The starting design is an 87-residue helical minibinder that lays its third and fourth helices against the toxin component of a bacterial toxin-antitoxin system. All structures and binding outcomes here are computed predictions, not measurements.

Target sequence: MIIQWNDEKNTVLKRIRGVSFEQIVILLEENTMIDMLDHPNKEKYGNQKLMLFNIENYIYVVPAVIEGESIFLKTIYPSRKYTEKYLRDNK

Starting binder: QSNYTMAEARAAMEEFKRTGSADKMKLLIEILAAIAKRSGEELEQAVQALVEAIDLVEERAKTDPEFRRLYQALVRIFNEADERNAQ

Predicted starting complex, target first:
């Protein structure tokens, strides 16, 4: 399994969001992924998965393109929706 | 007014790389902000161009107030566009 990403985007994500694709690799190796979902737009993005991670008590989403034995990580963004669903929706 | 193209964005980017002109970066930001409101391939291309633009101005933004304002505008536009593009 080869995990790849755009280096320039990784640098920007580190600086403006405090997260990185290297951090995601570590979380995967530690088996700490919260969930893996099909991309909601299956017609356009059927080969993409959304990986969910808890980082500092907030859910981050990592869309990934899976082709053969390669996984391309597209971005890392915080999600209020999934934070509420996975971390705070316990009435 | 919102008829901007990615070719114009790339031309403004190349001119900024050649000159370092804040005015060329302002033009690039205006173009990318407009394209980033679209969808599909154009939105994806705009997100990637925003990544490149942020990288180009980041060091100068540490010491130049005009470039700090440009950096802040780029970051805001990038955040909105990147999240929209991921959905």
């Amino acid at each position: 399994m080869i995990i790849q990403w755009n280096d320039e985007k990784n640098t920007v994500l580190k600086r403006i969001r405090g997260v990185s694709f290297e951090q995601i690799v570590i979380l995967l190796e530690e088996n700490t992924m919260i969930d893996m979902l099909d991309h909601p737009n299956k017609e356009k993005y059927g080969n993409q998965k959304l990986m969910l991670f808890n980082i500092e008590n907030y859910i981050y989403v990592v869309p990934a393109v899976i082709e053969g034995e390669s996984i391309f990580l597209k971005t890392i963004y915080p999600s209020r929706k999934y934070t509420e669903k996975y971390l705070r929706d316990n009435k | 007014q919102s008829n901007y193209t990615m070719a114009e964005a790339r031309a403004a980017m190349e001119e900024f790389k050649r000159t370092g002109s804040a005015d060329k970066m302002k033009l690039l930001i205006e173009i990318l902000a407009a394209i980033a409101k679209r969808s599909g391939e154009e939105l994806e291309q705009a997100v990637q161009a925003l990544v490149e633009a942020i990288d180009l101005v980041e060091e100068r933004a540490k010491t130049d107030p005009e470039f700090r304002r440009l950096y802040q505008a780029l970051v805001r536009i990038f955040n909105e566009a990147d999240e929209r593009n991921a959905q």

On binder helix 3, V51 rests against target E8, K9 and V12, I54 also meets V12, and E58 pairs with target R15, which has binder K62 nearby. On helix 4, V75 touches target I16, and F78 covers the hydrophobic patch of target V12, L13 and I16. Binder N79 hydrogen-bonds to target R17, while D82 forms salt bridges with target K9 and R17 and a hydrogen bond with T75. Binder E83 and A86 lean on target Y77, and A86 also touches target P63 and makes a backbone hydrogen bond with H39. Each mutant is made from, and compared with, the best design so far, which we call the template.

E52K with E58D is predicted to be highly favorable for binding. Binder E52 has no lasting partner, whereas the lysine forms a salt bridge with target E8. At position 58, the shorter aspartate preserves the packing and charge pairing with target R15. The new bridge is the likelier source of the gain, though neither mutation is tested alone. This mutant becomes the template.

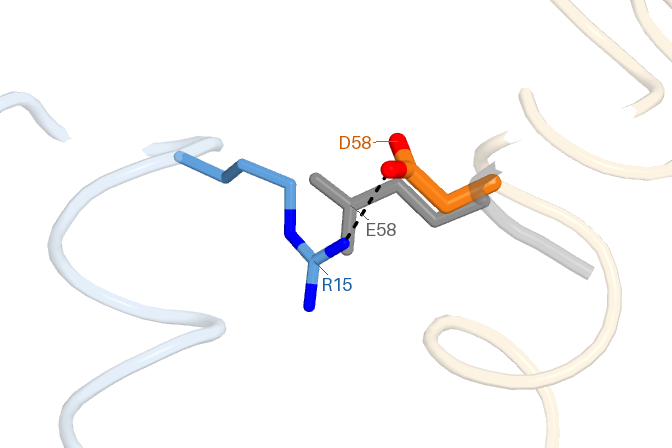
E58D beside target R15, with the old side chain in gray, the new one in orange and target residues in blue. Here and below, any dashes link polar atoms that lie close in one sampled model; the text counts only contacts that most of the models share.

For the D82I mutant, the interface is predicted to bind far worse, and the model cannot place the binder reliably. Isoleucine has no way to replace the aspartate's salt bridges to target K9 and R17 or its hydrogen bond to T75, which probably leaves those polar groups unsatisfied.

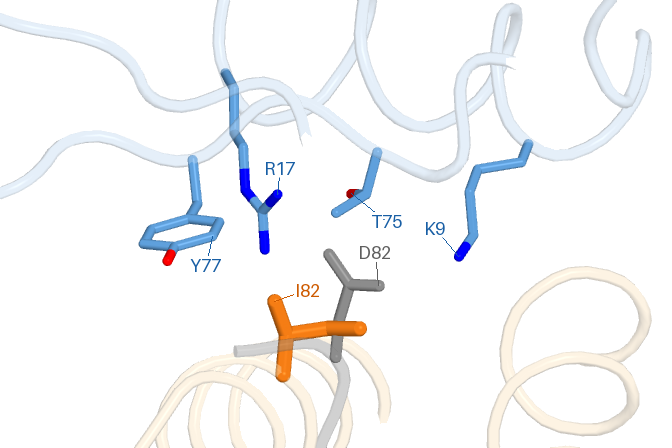
D82I, overlaid on the template's pose, with target K9, R17, T75 and Y77.

Carrying S39N and D55E, the modelled complex appears about as stable as the template. Binder position 39 lies in a loop and makes no regular contact as either residue. At 55, the template's aspartate pairs with target R15, while the longer glutamate lies against the like-charged target E8. That looks like a poor trade, yet no clear cost shows. Neither mutation is kept.

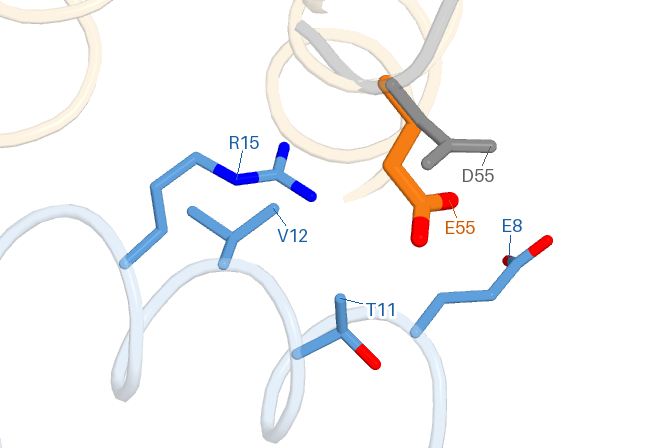
D55E with target E8, T11, V12 and R15.

With D58T, the binder is expected to hold the target about as tightly, and the template stands. Threonine still packs against target R15 but gives up the salt bridge, suggesting that this charge pair adds little.

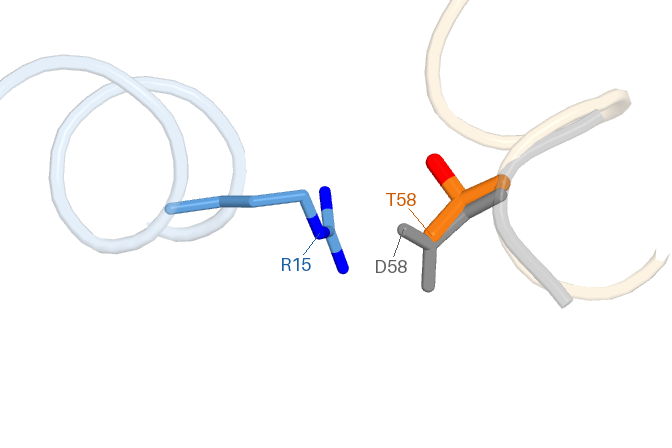
D58T next to target R15.

Our model suggests that A86S hinders recognition of the target. Serine retains the backbone hydrogen bond to target H39 and the contact with Y77, but binder F78 loses target L13 and binder E83 loses target Y77. The added hydroxyl may shift how helix 4 is seated, so the alanine stays.

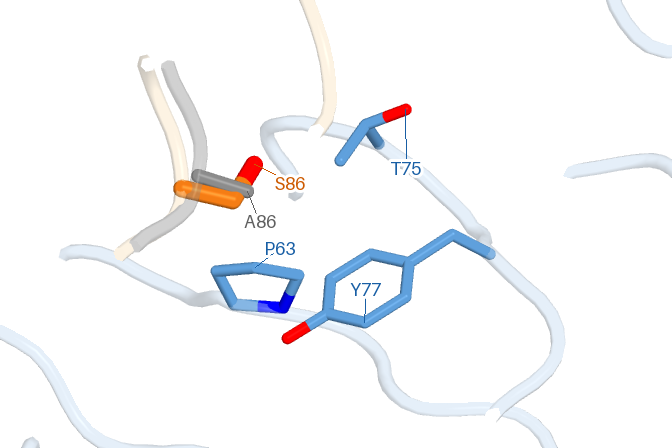
A86S with target P63, T75 and Y77.

D55E alone is likely a wash. Once again the side chain exchanges its bridge to target R15 for contact with the acidic target E8, and here binder K62 also comes near the like-charged R15. The added packing may offset the poorer electrostatics, but the contacts do not settle that.

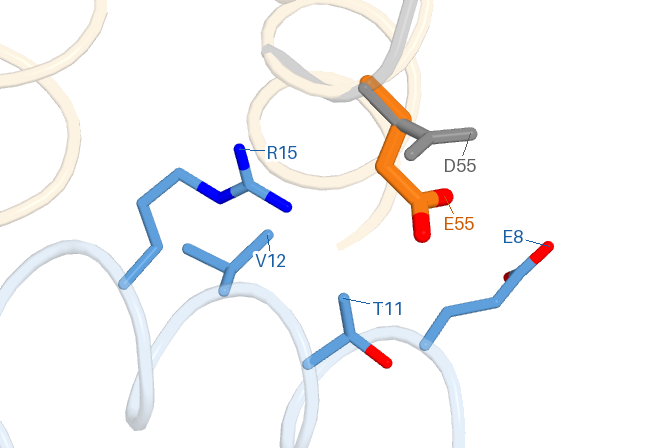
The single mutation D55E amid target E8, T11, V12 and R15.

K52Y with D55W is predicted to be very unfavorable for binding. The salt bridges to target E8 and R15 disappear, the tyrosine finds no steady partner, and the tryptophan lies on target T11. Binder F78 and E83 also part from target L13 and Y77, respectively. Since D55E sheds the R15 bridge harmlessly, suspicion falls on the missing lysine, the tryptophan's bulk, or both.

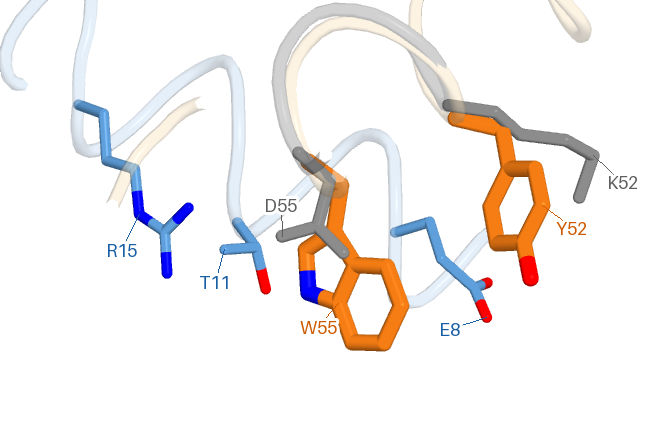
D55W and K52Y with target E8, T11 and R15.

For the F78D and N85Y mutant, the computed interface binds much worse. Binder D78 bridges to target K9 and R17 instead of covering V12, L13 and I16. Binder Y85 packs against target P63 and K74 and takes over from A86 the backbone bond to target H39. Binder S39, G40 and E44 even gain polar contacts with target K44, Y45 and K74, respectively. Plausibly none of this repays uncovering the hydrophobic patch, though the tyrosine may share the blame.

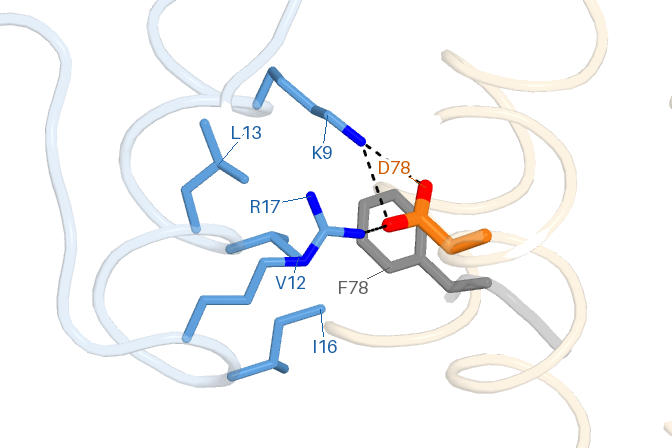
F78D with target K9, V12, L13, I16 and R17.

Carrying A7E and V51K, the complex is predicted to be far less stable than the template, and its arrangement becomes uncertain. Binder A7, on helix 1, has no regular contact to lose. V51 sits against target E8 and K9, so a long, positive side chain crowded beside K9 is the more natural suspect.

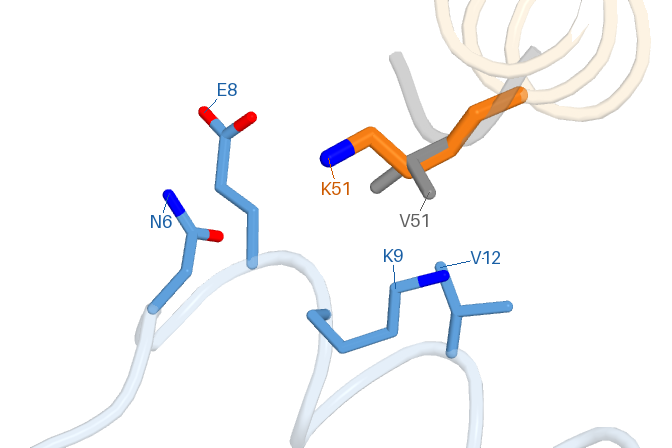
V51K with target N6, E8, K9 and V12.

With D82S, the binder is predicted to hold the target far less tightly, and no dependable pose emerges. Serine is small and polar, yet it fails as isoleucine does. That points to the negative charge between target K9 and R17 as what matters.

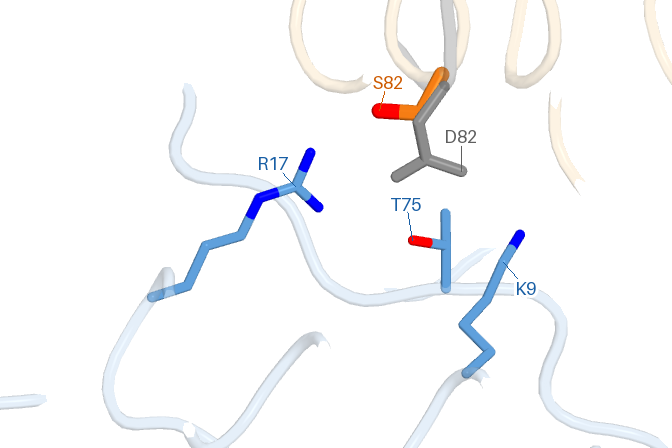
D82S, overlaid on the template's pose, with target K9, R17 and T75.

Our model suggests that F78K with A86G severely hinders recognition, leaving the binder without a well-defined placement. Lysine brings a charge to where the ring covers target V12, L13 and I16. Glycine removes the methyl group beside target Y77 and tends to loosen a helix. Either could contribute.

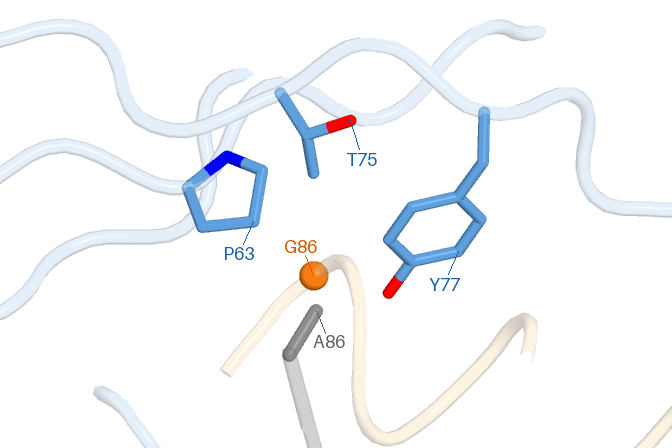
A86G with target P63, T75 and Y77.

Y71M with E83I is likely an improvement. Binder position 71 only grazes the target, at R15 and I16 before and at R15 afterward. Position 83 stays on target Y77, and isoleucine may suit that aromatic ring better than glutamate does. Elsewhere, binder E44 gains a salt bridge to target K74 and binder N85 a hydrogen bond to target Y45, although binder D55 now sits near the like-charged target E8. The credit cannot be divided, and both mutations enter the template.

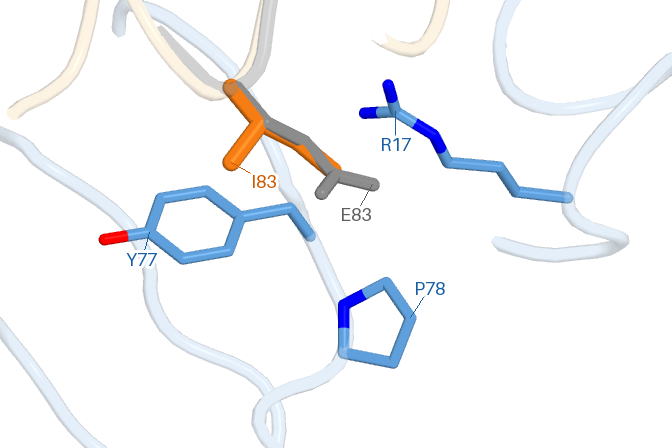
E83I with target R17, Y77 and P78.

V51P with N85D is computed to be strongly unfavorable for binding, and the binder no longer docks convincingly. Proline probably distorts helix 3 where it meets target E8 and K9. Aspartate replaces an amide that hydrogen-bonds to target Y45 with a charged group that can only accept such bonds, which may add to the damage.

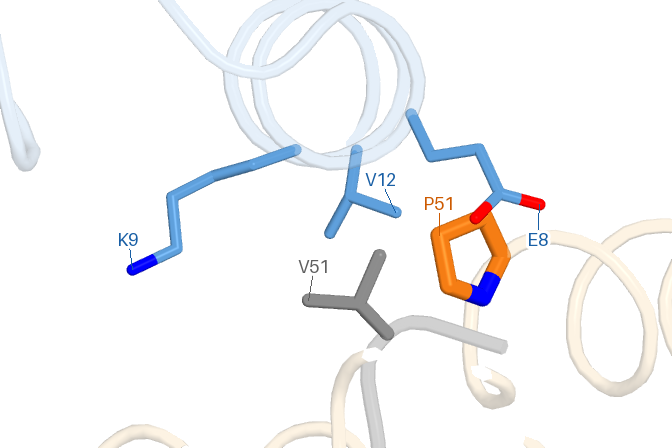
V51P, overlaid on the template's pose, with target E8, K9 and V12.

For the Q87I mutant, the modelled interface binds much as before. The binder's terminal glutamine only brushes target H39, N41, Y45 and Y77, and isoleucine is similarly loose, so there seems little to gain or lose. The template keeps Q87.

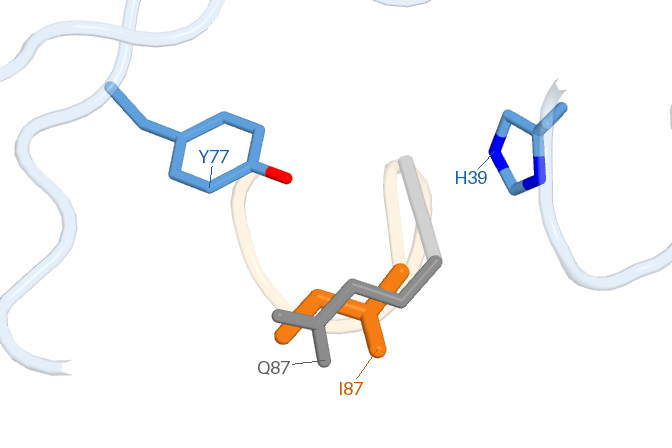
Q87I near target H39 and Y77.

Carrying D55L, the modelled complex appears more stable than the template. An acid close to target E8 gives way to a leucine that packs against target E8, T11 and V12, and binder V51 regains its contact with V12. The benefit probably combines relief of repulsion with burial of nonpolar surface, which would explain why glutamate, still charged, gains nothing here. D55L joins the template.

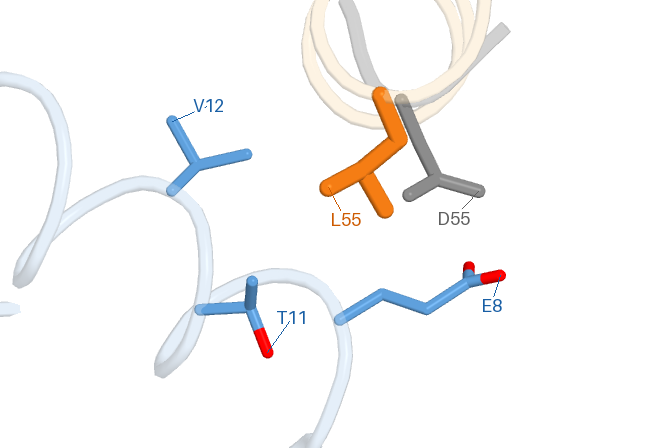
D55L with target E8, T11 and V12.

With I54N and F78V, the binder is expected to bind far less tightly, and its position on the target is unresolved. In the template, I54 touches target V12, and F78 spans target K9, V12, L13 and I16. Making one polar and the other smaller presumably strips the same patch from both helices.

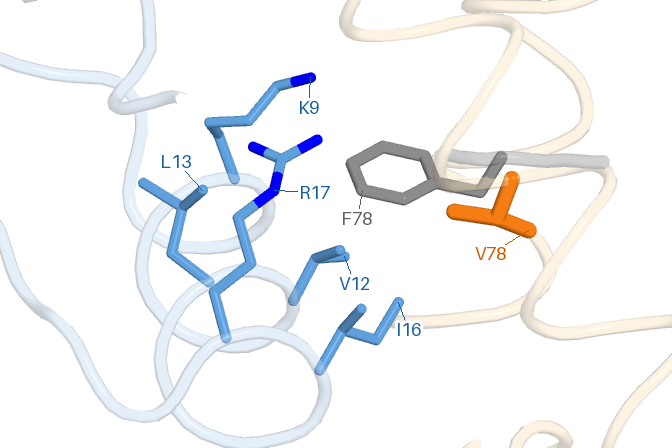
F78V with target K9, V12, L13, I16 and R17.

Our model suggests that L55A with A86I greatly hinders recognition. Alanine at 55 falls short of target E8, T11 and V12. Isoleucine at 86 rests on target P63 and gives up H39 and Y77, while binder N85 loses its backbone bond to target Y45. One side chain seems too small and the other too large, though their shares are unknown.

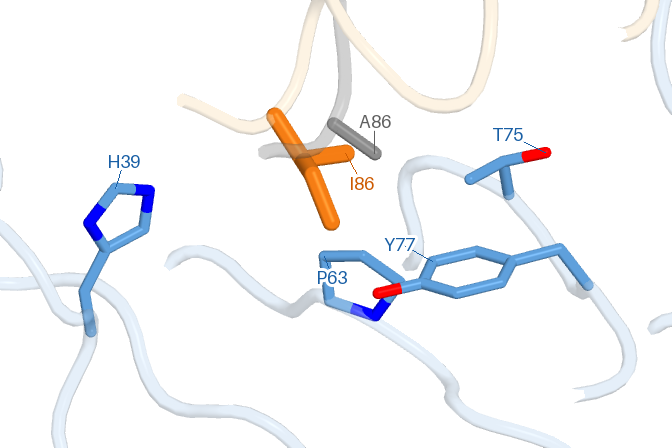
A86I with target H39, P63, T75 and Y77.

D82Y is likely a major setback. Tyrosine still hydrogen-bonds to target T75 and packs against T75 and Y77, but the salt bridges to target K9 and R17 are gone. Binder F78 also leaves K9, and binder N85 and A86 lose their backbone bonds to target Y45 and H39. Extra packing apparently cannot stand in for the charge.

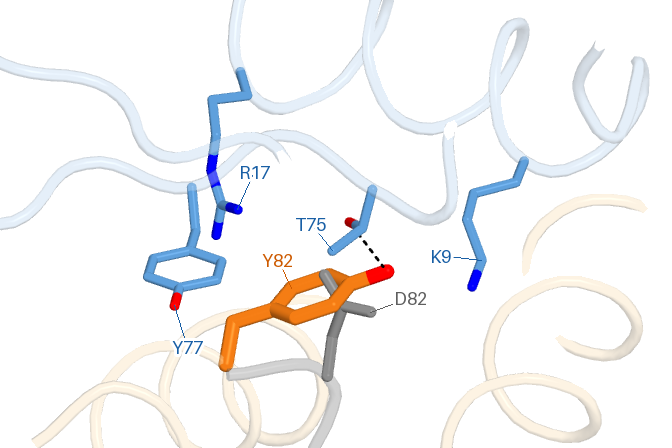
D82Y with target K9, R17, T75 and Y77.

V51L with D82S is predicted to be highly unfavorable for binding. Leucine keeps the valine's contacts with target E8, K9 and V12. Serine manages only a hydrogen bond to target R17, and binder F78 slips off target K9 and L13. D82S is very damaging alone and could account for this, so we learn little about leucine at 51.

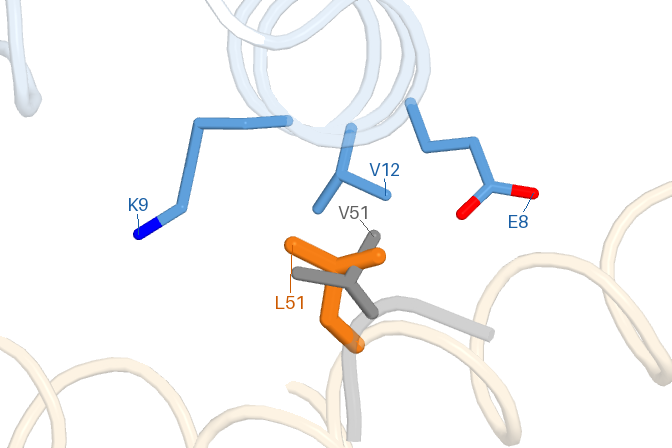
V51L with target E8, K9 and V12.

The best design of the series carries E52K, D55L, E58D, Y71M and E83I. It has a confidently modelled interface and is predicted to bind far better than the start.

Final binder: QSNYTMAEARAAMEEFKRTGSADKMKLLIEILAAIAKRSGEELEQAVQALVKAILLVDERAKTDPEFRRLMQALVRIFNEADIRNAQ

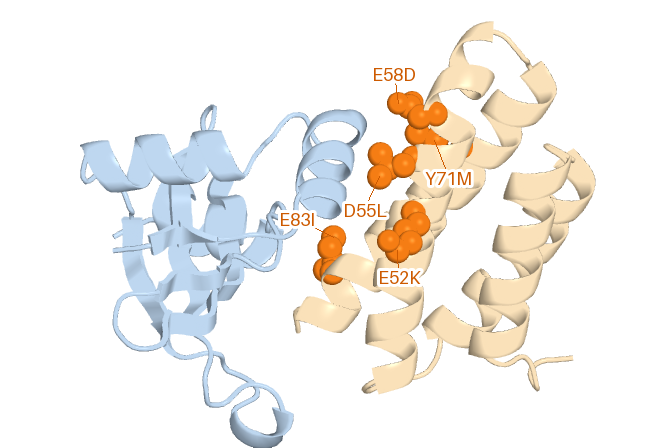
The whole final complex, with the target in pale blue, the binder in pale orange and side chains that differ from the start as orange spheres.

Against this target, the predictions most clearly favor aspartate at binder position 82, where it engages target K9, R17 and T75 and where isoleucine, serine and tyrosine all fare badly. They also favor hydrophobic cover for the target helix bearing V12, L13 and I16: phenylalanine at binder 78, supported by V51, I54 and V75, and leucine at 55. Only the leucine's benefit is isolated. The case for 51, 54 and 78 rests on double mutants, and that for 75 on contacts alone.

Around that core, the preferred designs have lysine at 52 facing target E8 and isoleucine at 83 on target Y77, each introduced alongside another mutation. They keep asparagine at 85 against target Y45 and a small alanine at 86 by target H39 and Y77. Binder positions 39, 58 and 87 tolerate the substitutions tried. The predictions argue against neutralizing 82 or enlarging 86 and, less certainly, against charging or shrinking 78, putting lysine or proline at 51, or placing bulky aromatics at both 52 and 55.